A surface that mixes oily side chains with clusters of arginine asks two things of a binder: it must cover the nonpolar parts closely, and it must offer polar partners to any charges it shields from water. Such a surface, formed by helices and adjoining loops, is the site here on a corrinoid adenosyltransferase from Chloroflexota. The binder is a nanobody, numbered sequentially along its chain rather than by an antibody scheme. All structures are modelled, and every gain or loss in binding is a computed judgement of the interface, not a measurement.

Target sequence: MAEFFTGRGDDGTTGLLGPERIPKHHPRAEAMGAVDEAAAALGLARALLTDESLRSTLLDAQRDLYHLMAEVAAPGEAAGRFRVIDAARVAWLEDEIRRLSHGLRVPSGFVVGGDSPPGGALDLARTVVRRAERRLAGLVDDGQVENVQLLRYLNRLSSLCFVMILAEYQRSGIDPTPARR

Starting nanobody: QVQLVESGGGLVQAGGSLRLACIASGRTFDIGTMAWFRQAPGKEREFVAAILWRDGKTYYGESVKGRFTISRDNAKNTVYLQMNRLKPEDTAVYFCAAIEIEIDIVPSPRLYDFWGQGTQVTVSS

The nanobody reaches the site mainly through its third binding loop, CDR3. Each variant is made from the incumbent, the best design so far, and its changes are kept only if it does better.

I99S+S108N gives a large predicted loss. In the starting CDR3, Ile99 makes no steady contact with the target, while Ser108 rests against the target's Phe162. The variant has no reliable bound pose. Asparagine may crowd the ring, or removing the isoleucine may unsettle the loop, but the paired changes cannot be told apart.

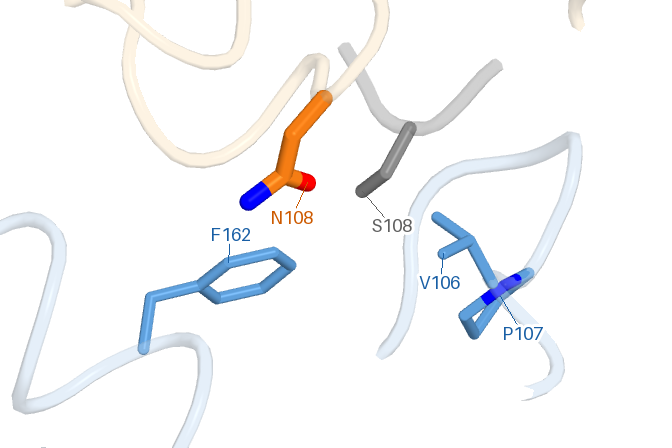
S108N near the target's Val106, Pro107 and Phe162, with the old side chain gray, the new one orange and target residues blue. Throughout, dashed lines are the polar contacts of just the one model drawn; the text follows the consensus of the predictions, so the two can differ.

With D113Y, predicted binding falls. The binder's Asp113, in CDR3, forms a salt bridge with the target's Arg130 and a hydrogen bond with its Asn155. Tyrosine replaces that compact acid with a long, neutral ring, and no dependable pose emerges. It may be too big for this polar spot.

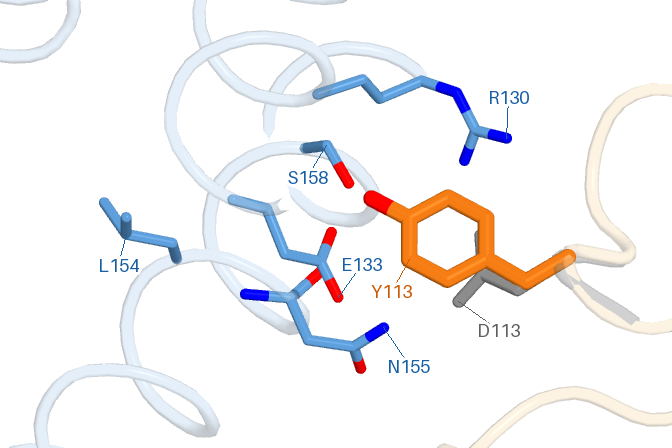
D113Y, laid onto the earlier design's pose, near the target's Arg130, Asn155 and Ser158.

R54F+I105R produces a steep predicted loss. The binder's Arg54, in CDR2, has no lasting target contact, whereas Ile105 in CDR3 lies against the target's Ser101 and Val106. Putting a charge on that largely nonpolar surface is a plausible cost, though the placement is too uncertain to show it and the CDR2 change may contribute.

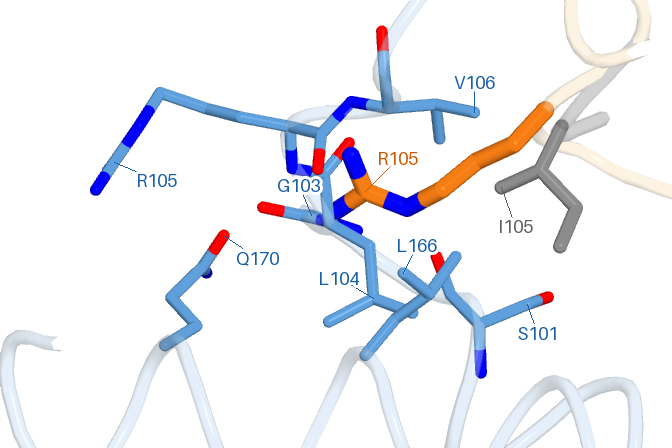
I105R, laid onto the earlier design's pose, near the target's Ser101, Val106 and Leu166.

For D30W+I105L, the result is a predicted loss. The binder's Asp30, in CDR1, only grazes the target's Arg152, and tryptophan trades its charge for bulk. Leucine keeps position 105 oily but branches farther from the backbone. The complex is not modelled convincingly, so contacts cannot say which matters.

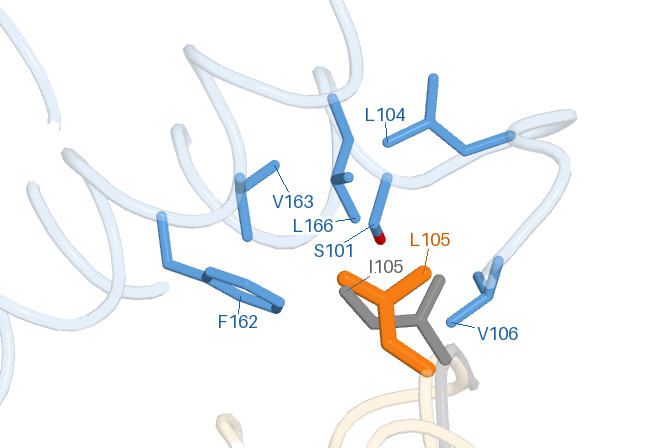
I105L near the target's Ser101, Leu104, Val106 and Phe162.

I105F+R110K lowers predicted binding sharply. In CDR3, Arg110 lies on the target's Phe110 and Phe162, hydrogen bonds to the backbone of its Val111 and pairs with its Asp123, though close to the like charge of its Arg126. Lysine keeps the charge without arginine's flat, multi-donor tip, while phenylalanine enlarges position 105. Either could explain why the variant finds no settled pose.

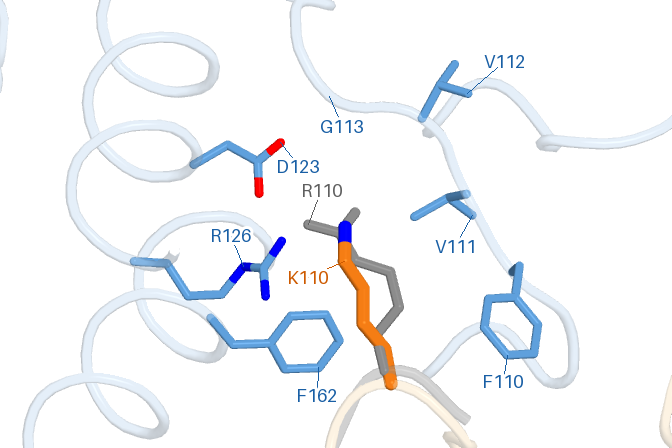
R110K near the target's Phe110, Val111, Asp123, Arg126 and Phe162.

E100M+I101D comes out as a large predicted loss. The binder's Glu100 forms a salt bridge with the target's Arg156, and its CDR3 neighbor Ile101 touches the target's Glu94 and Ile97. Methionine gives up the ion pair, and aspartate would bring an acid toward another acid and a hydrocarbon. That mismatch is only an inference, as the pose is unresolved.

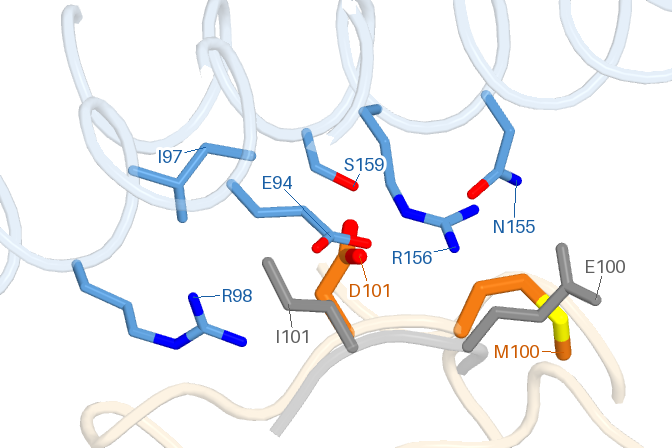
E100M+I101D, laid onto the earlier design's pose, near the target's Glu94, Ile97 and Arg156.

E100T+D113H gives a predicted gain. Two binder salt bridges give way to other polar contacts: Thr100 hydrogen bonds to the target's Asn155 and Arg156 and nestles against that asparagine, while His113 hydrogen bonds to the target's Arg130 and Asn155 and leans on that arginine. Neutral polar groups cost less to strip of water than acids, and histidine is shorter than the tyrosine tried earlier, which may explain the fit. Neither change earns the credit alone, and both enter the new incumbent.

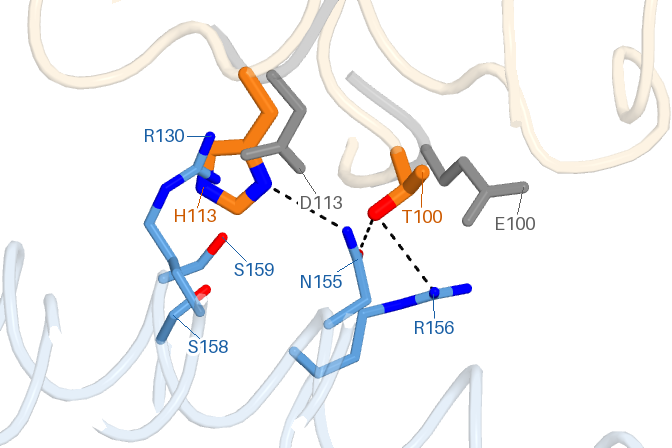
E100T+D113H near the target's Arg130, Asn155 and Arg156.

I105V+R110V brings a predicted loss. In this incumbent, Ile105 reaches the target's Ser101, Leu104 and Val106, but the shorter valine reaches only Val106. Valine at binder position 110 still meets both target phenylalanines and now touches the target's Arg126, yet loses the salt bridge and the backbone hydrogen bond. New contacts from the binder's His113 to the target's Asn155 and Ser158 apparently do not compensate.

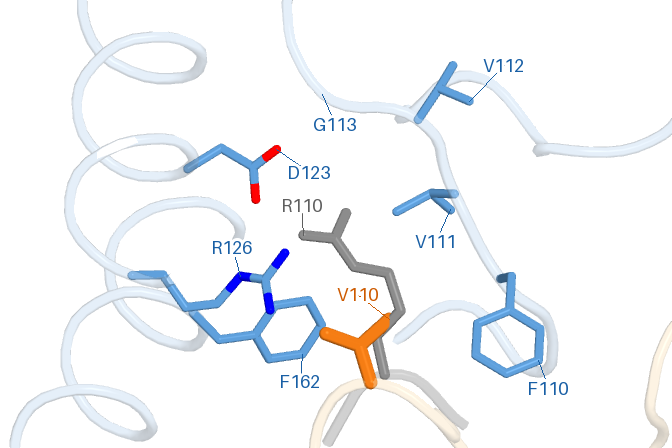
R110V near the target's Phe110, Val111, Arg126 and Phe162.

With R110N, predicted binding rises. The binder's Asn110 keeps the packing on the target's Phe110 and Phe162 and the hydrogen bond to its Val111 backbone. It gives up the salt bridge with the target's Asp123 but also removes the charge beside its Arg126. Elsewhere, the binder's Pro107 loses touch with the target's Ser108. This single change suggests that a neutral hydrogen-bonding group serves better than a charge caught between an acid and a base. Asn110 joins Thr100 and His113 in the incumbent.

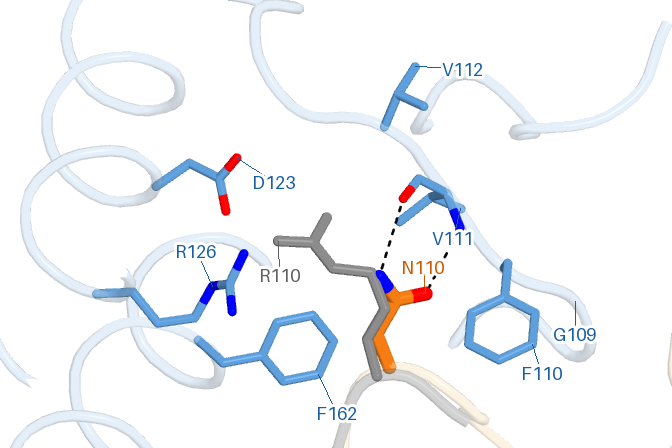
R110N near the target's Phe110, Val111, Asp123, Arg126 and Phe162.

I101N+N110S leads to a heavy predicted loss. Asparagine takes away the oily group that the binder's Ile101 sets against the target's Ile97. Serine at binder position 110 can still hydrogen bond, but may be too short to reach the target's Val111. With no trustworthy pose, both explanations remain tentative.

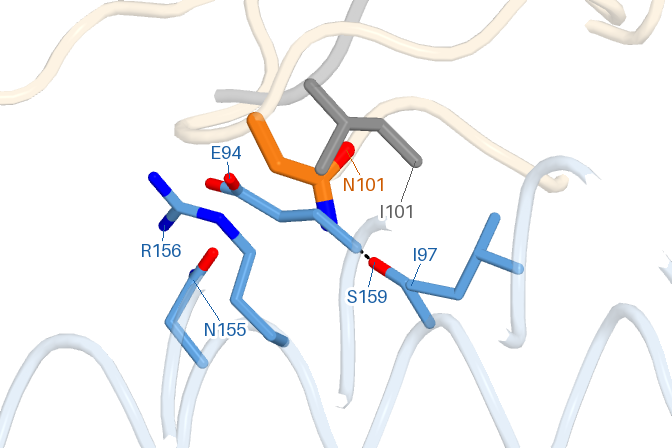
I101N near the target's Glu94, Ile97 and Arg156.

The outcome of S108D+N110L is a large predicted loss. The binder's Asp108 still touches the target's Phe162, now placing a charge against the ring. Leu110 keeps the target's Phe110 but loses Phe162 and the Val111 hydrogen bond, which its side chain cannot make. The binder's Pro109 also parts from the target's Gly109, although His113 adds contacts with the target's Asn155 and Ser158. Hydrophobicity alone seems a poor substitute for the amide.

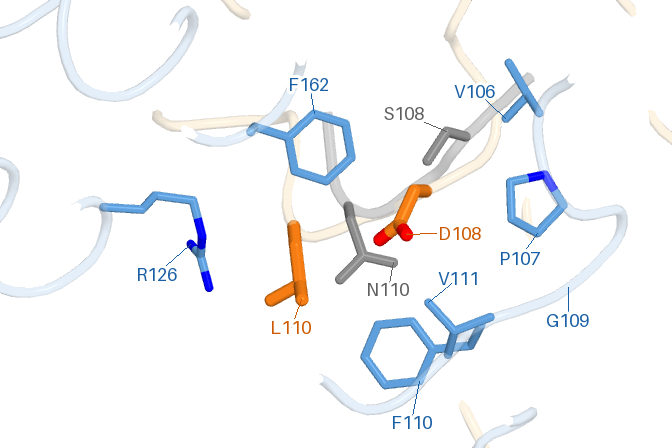
S108D+N110L near the target's Phe110, Val111 and Phe162.

L111Y causes a large predicted loss. Leu111, in CDR3, sits on the target's Phe162, and tyrosine keeps that contact while extending to the target's Ser159. However, the binder's Ile103 and Pro107 come away from the target's Ser101 and Val106, respectively. The larger ring probably wedges the loop outward, showing how a local extra contact can cost others.

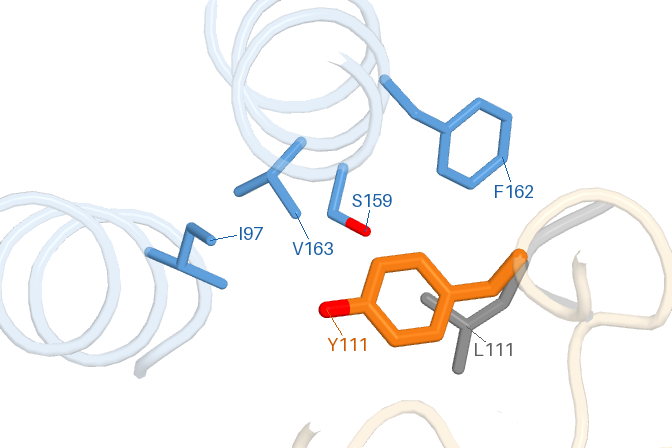
L111Y near the target's Ser159, Phe162 and Val163.

Under I103Y+N110G, predicted binding drops steeply. Tyrosine adds bulk where the binder's Ile103 meets the target's Ser101. Glycine removes the side chain that binder position 110 presents to the two target phenylalanines, and it makes the loop more flexible. The variant cannot be placed with confidence, leaving the cause open.

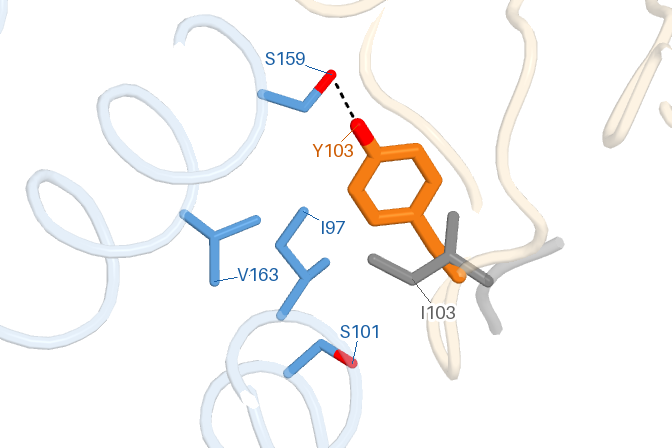
I103Y near the target's Ile97, Ser101 and Val163.

P109E results in a large predicted loss. Pro109, in CDR3, lies against the target's Gly109 and Phe110, and no credible pose survives its replacement. Proline supplies both a nonpolar ring and a constrained backbone. Glutamate supplies neither, so the loss may reflect packing, loop shape or both.

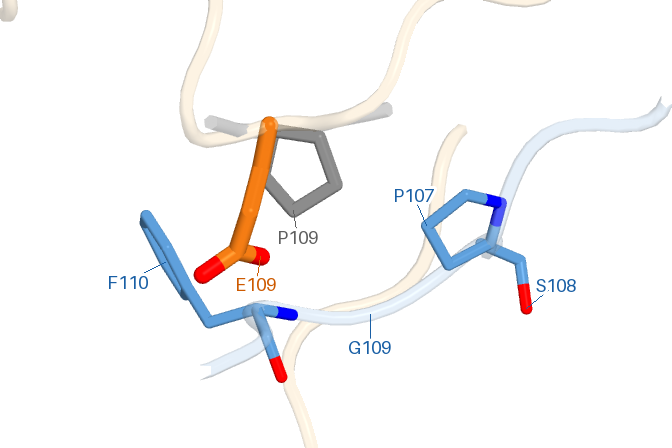
P109E, laid onto the earlier design's pose, near the target's Gly109 and Phe110.

P109S+L111F yields a major predicted loss. The binder's Ser109 merely brushes the target's Phe110, while Phe111 stays on the target's Phe162. The binder's His113 gains a hydrogen bond to the target's Ser158, but framework Arg45 leaves the target's Phe110 and the binder's Ile103 leaves the target's Ser101. This echoes the separate losses from replacing the proline and enlarging the leucine.

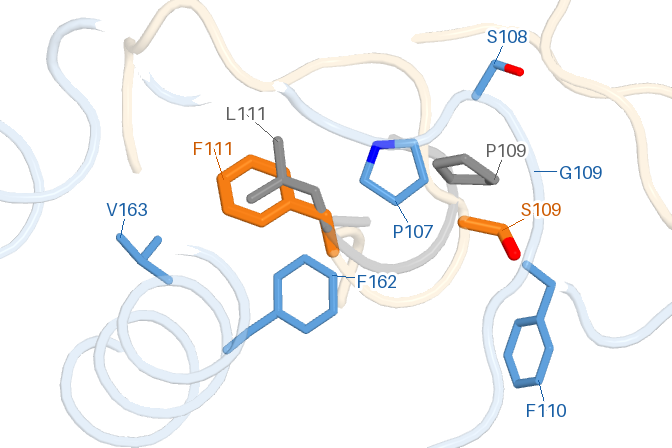
P109S+L111F near the target's Gly109, Phe110 and Phe162.

For S108G+L111F, the predicted loss is large. The binder's Gly108 gives up the target's Phe162 and only skims its Val106 and Pro107, while Phe111 covers the target's Phe162 and Val163. New hydrogen bonds link binder Glu102 to target Arg98, through backbone, and binder His113 to target Ser159. Yet framework Glu44 loses the target's Arg180, and the binder's Pro107 loses the target's Val106. Again an aromatic ring at 111 accompanies lost packing elsewhere, though glycine may share the blame.

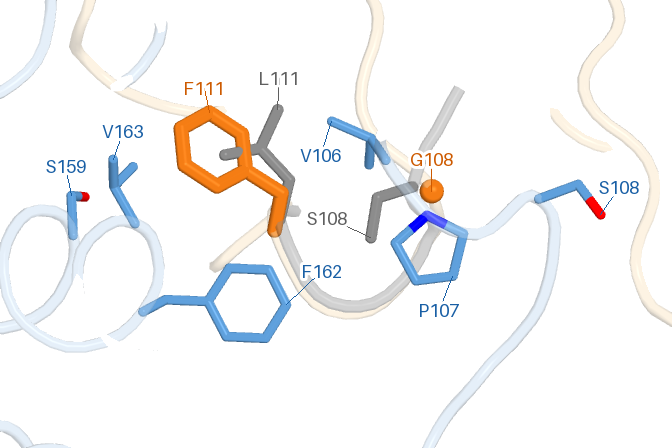
S108G+L111F near the target's Val106, Pro107, Phe162 and Val163.

D30P+I105T ends in a large predicted loss. In the incumbent, Asp30 forms salt bridges with the target's Arg152 and Arg156, and proline replaces them with no steady contact. The binder's Thr105 still meets the target's Ser101 and Val106, but nearby binder residues Pro107 and Ser108 lose the target's Val106 and Phe162. Binder Arg27 newly touches target Val140, and His113 bonds to target Ser159. The missing salt bridges and looser CDR3 packing are both plausible causes.

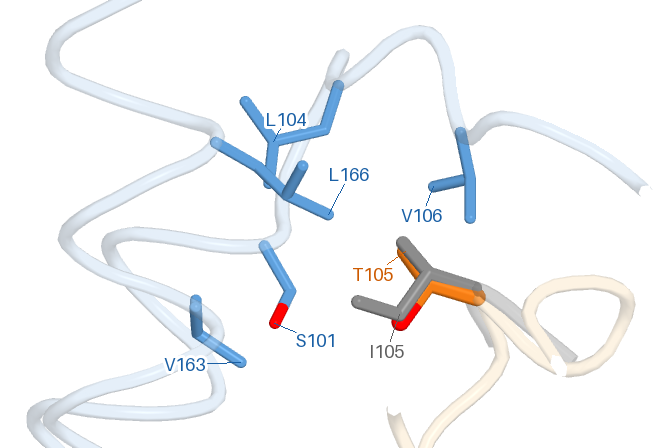
I105T near the target's Ser101, Leu104 and Val106.

S108D+N110D shows a severe predicted loss. Both binder positions lie against the target's Phe162, and both now carry acids. Aspartate resembles asparagine in shape but cannot donate a side-chain hydrogen bond, which may cost the link to the target's Val111 backbone. No firm pose is available to confirm this.

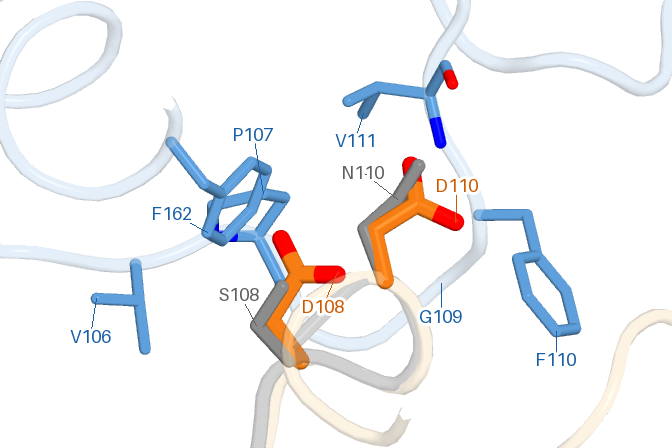
S108D+N110D, laid onto the earlier design's pose, near the target's Phe110, Val111 and Phe162.

The best design overall carries E100T+R110N+D113H. It shows a large predicted gain over the start, with a confidently modelled interface.

Final nanobody: QVQLVESGGGLVQAGGSLRLACIASGRTFDIGTMAWFRQAPGKEREFVAAILWRDGKTYYGESVKGRFTISRDNAKNTVYLQMNRLKPEDTAVYFCAAITIEIDIVPSPNLYHFWGQGTQVTVSS

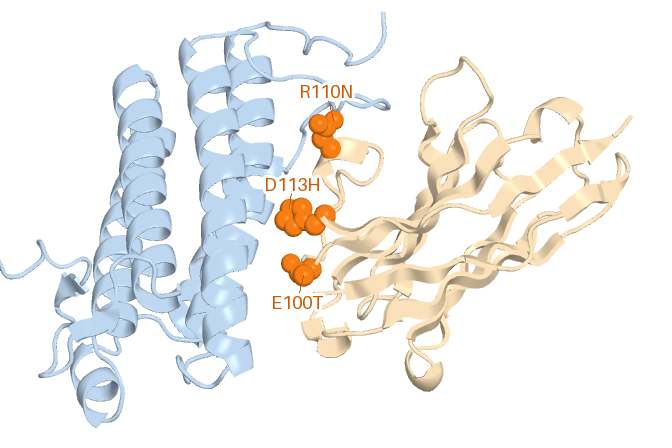
The final complex, with the target pale blue, the binder pale orange and the side chains that differ from the start as orange spheres.

Against this target, the predictions favor a CDR3 that fits closely around the target's Phe110 and Phe162. That means a small binder Ser108, a rigid Pro109, an aliphatic Leu111 and a neutral Asn110 that also bonds to the target's Val111 backbone. Isoleucines at binder positions 101, 103 and 105 cover the target's Ile97, Ser101 and Val106, though their replacements, like those at 108, are only tested in pairs.

Toward the target's Arg130, Asn155 and Arg156, the predictions prefer the modest polar pair Thr100 and His113 to the original acids. Charge still has a place in CDR1, where Asp30 pairs with the target's Arg152 and Arg156, and Arg27 with its Asp141. The framework adds support, with Arg45 and Trp115 on the target's Phe110, and Gly42 and Glu44 at its Arg180.

The predictions disfavor aromatic rings at binder position 111, tyrosine at 113 and the loss of Pro109. Less directly, they argue against new charges on the nonpolar patch, and against any residue at binder position 110 that gives up the hydrogen bond to the target's backbone.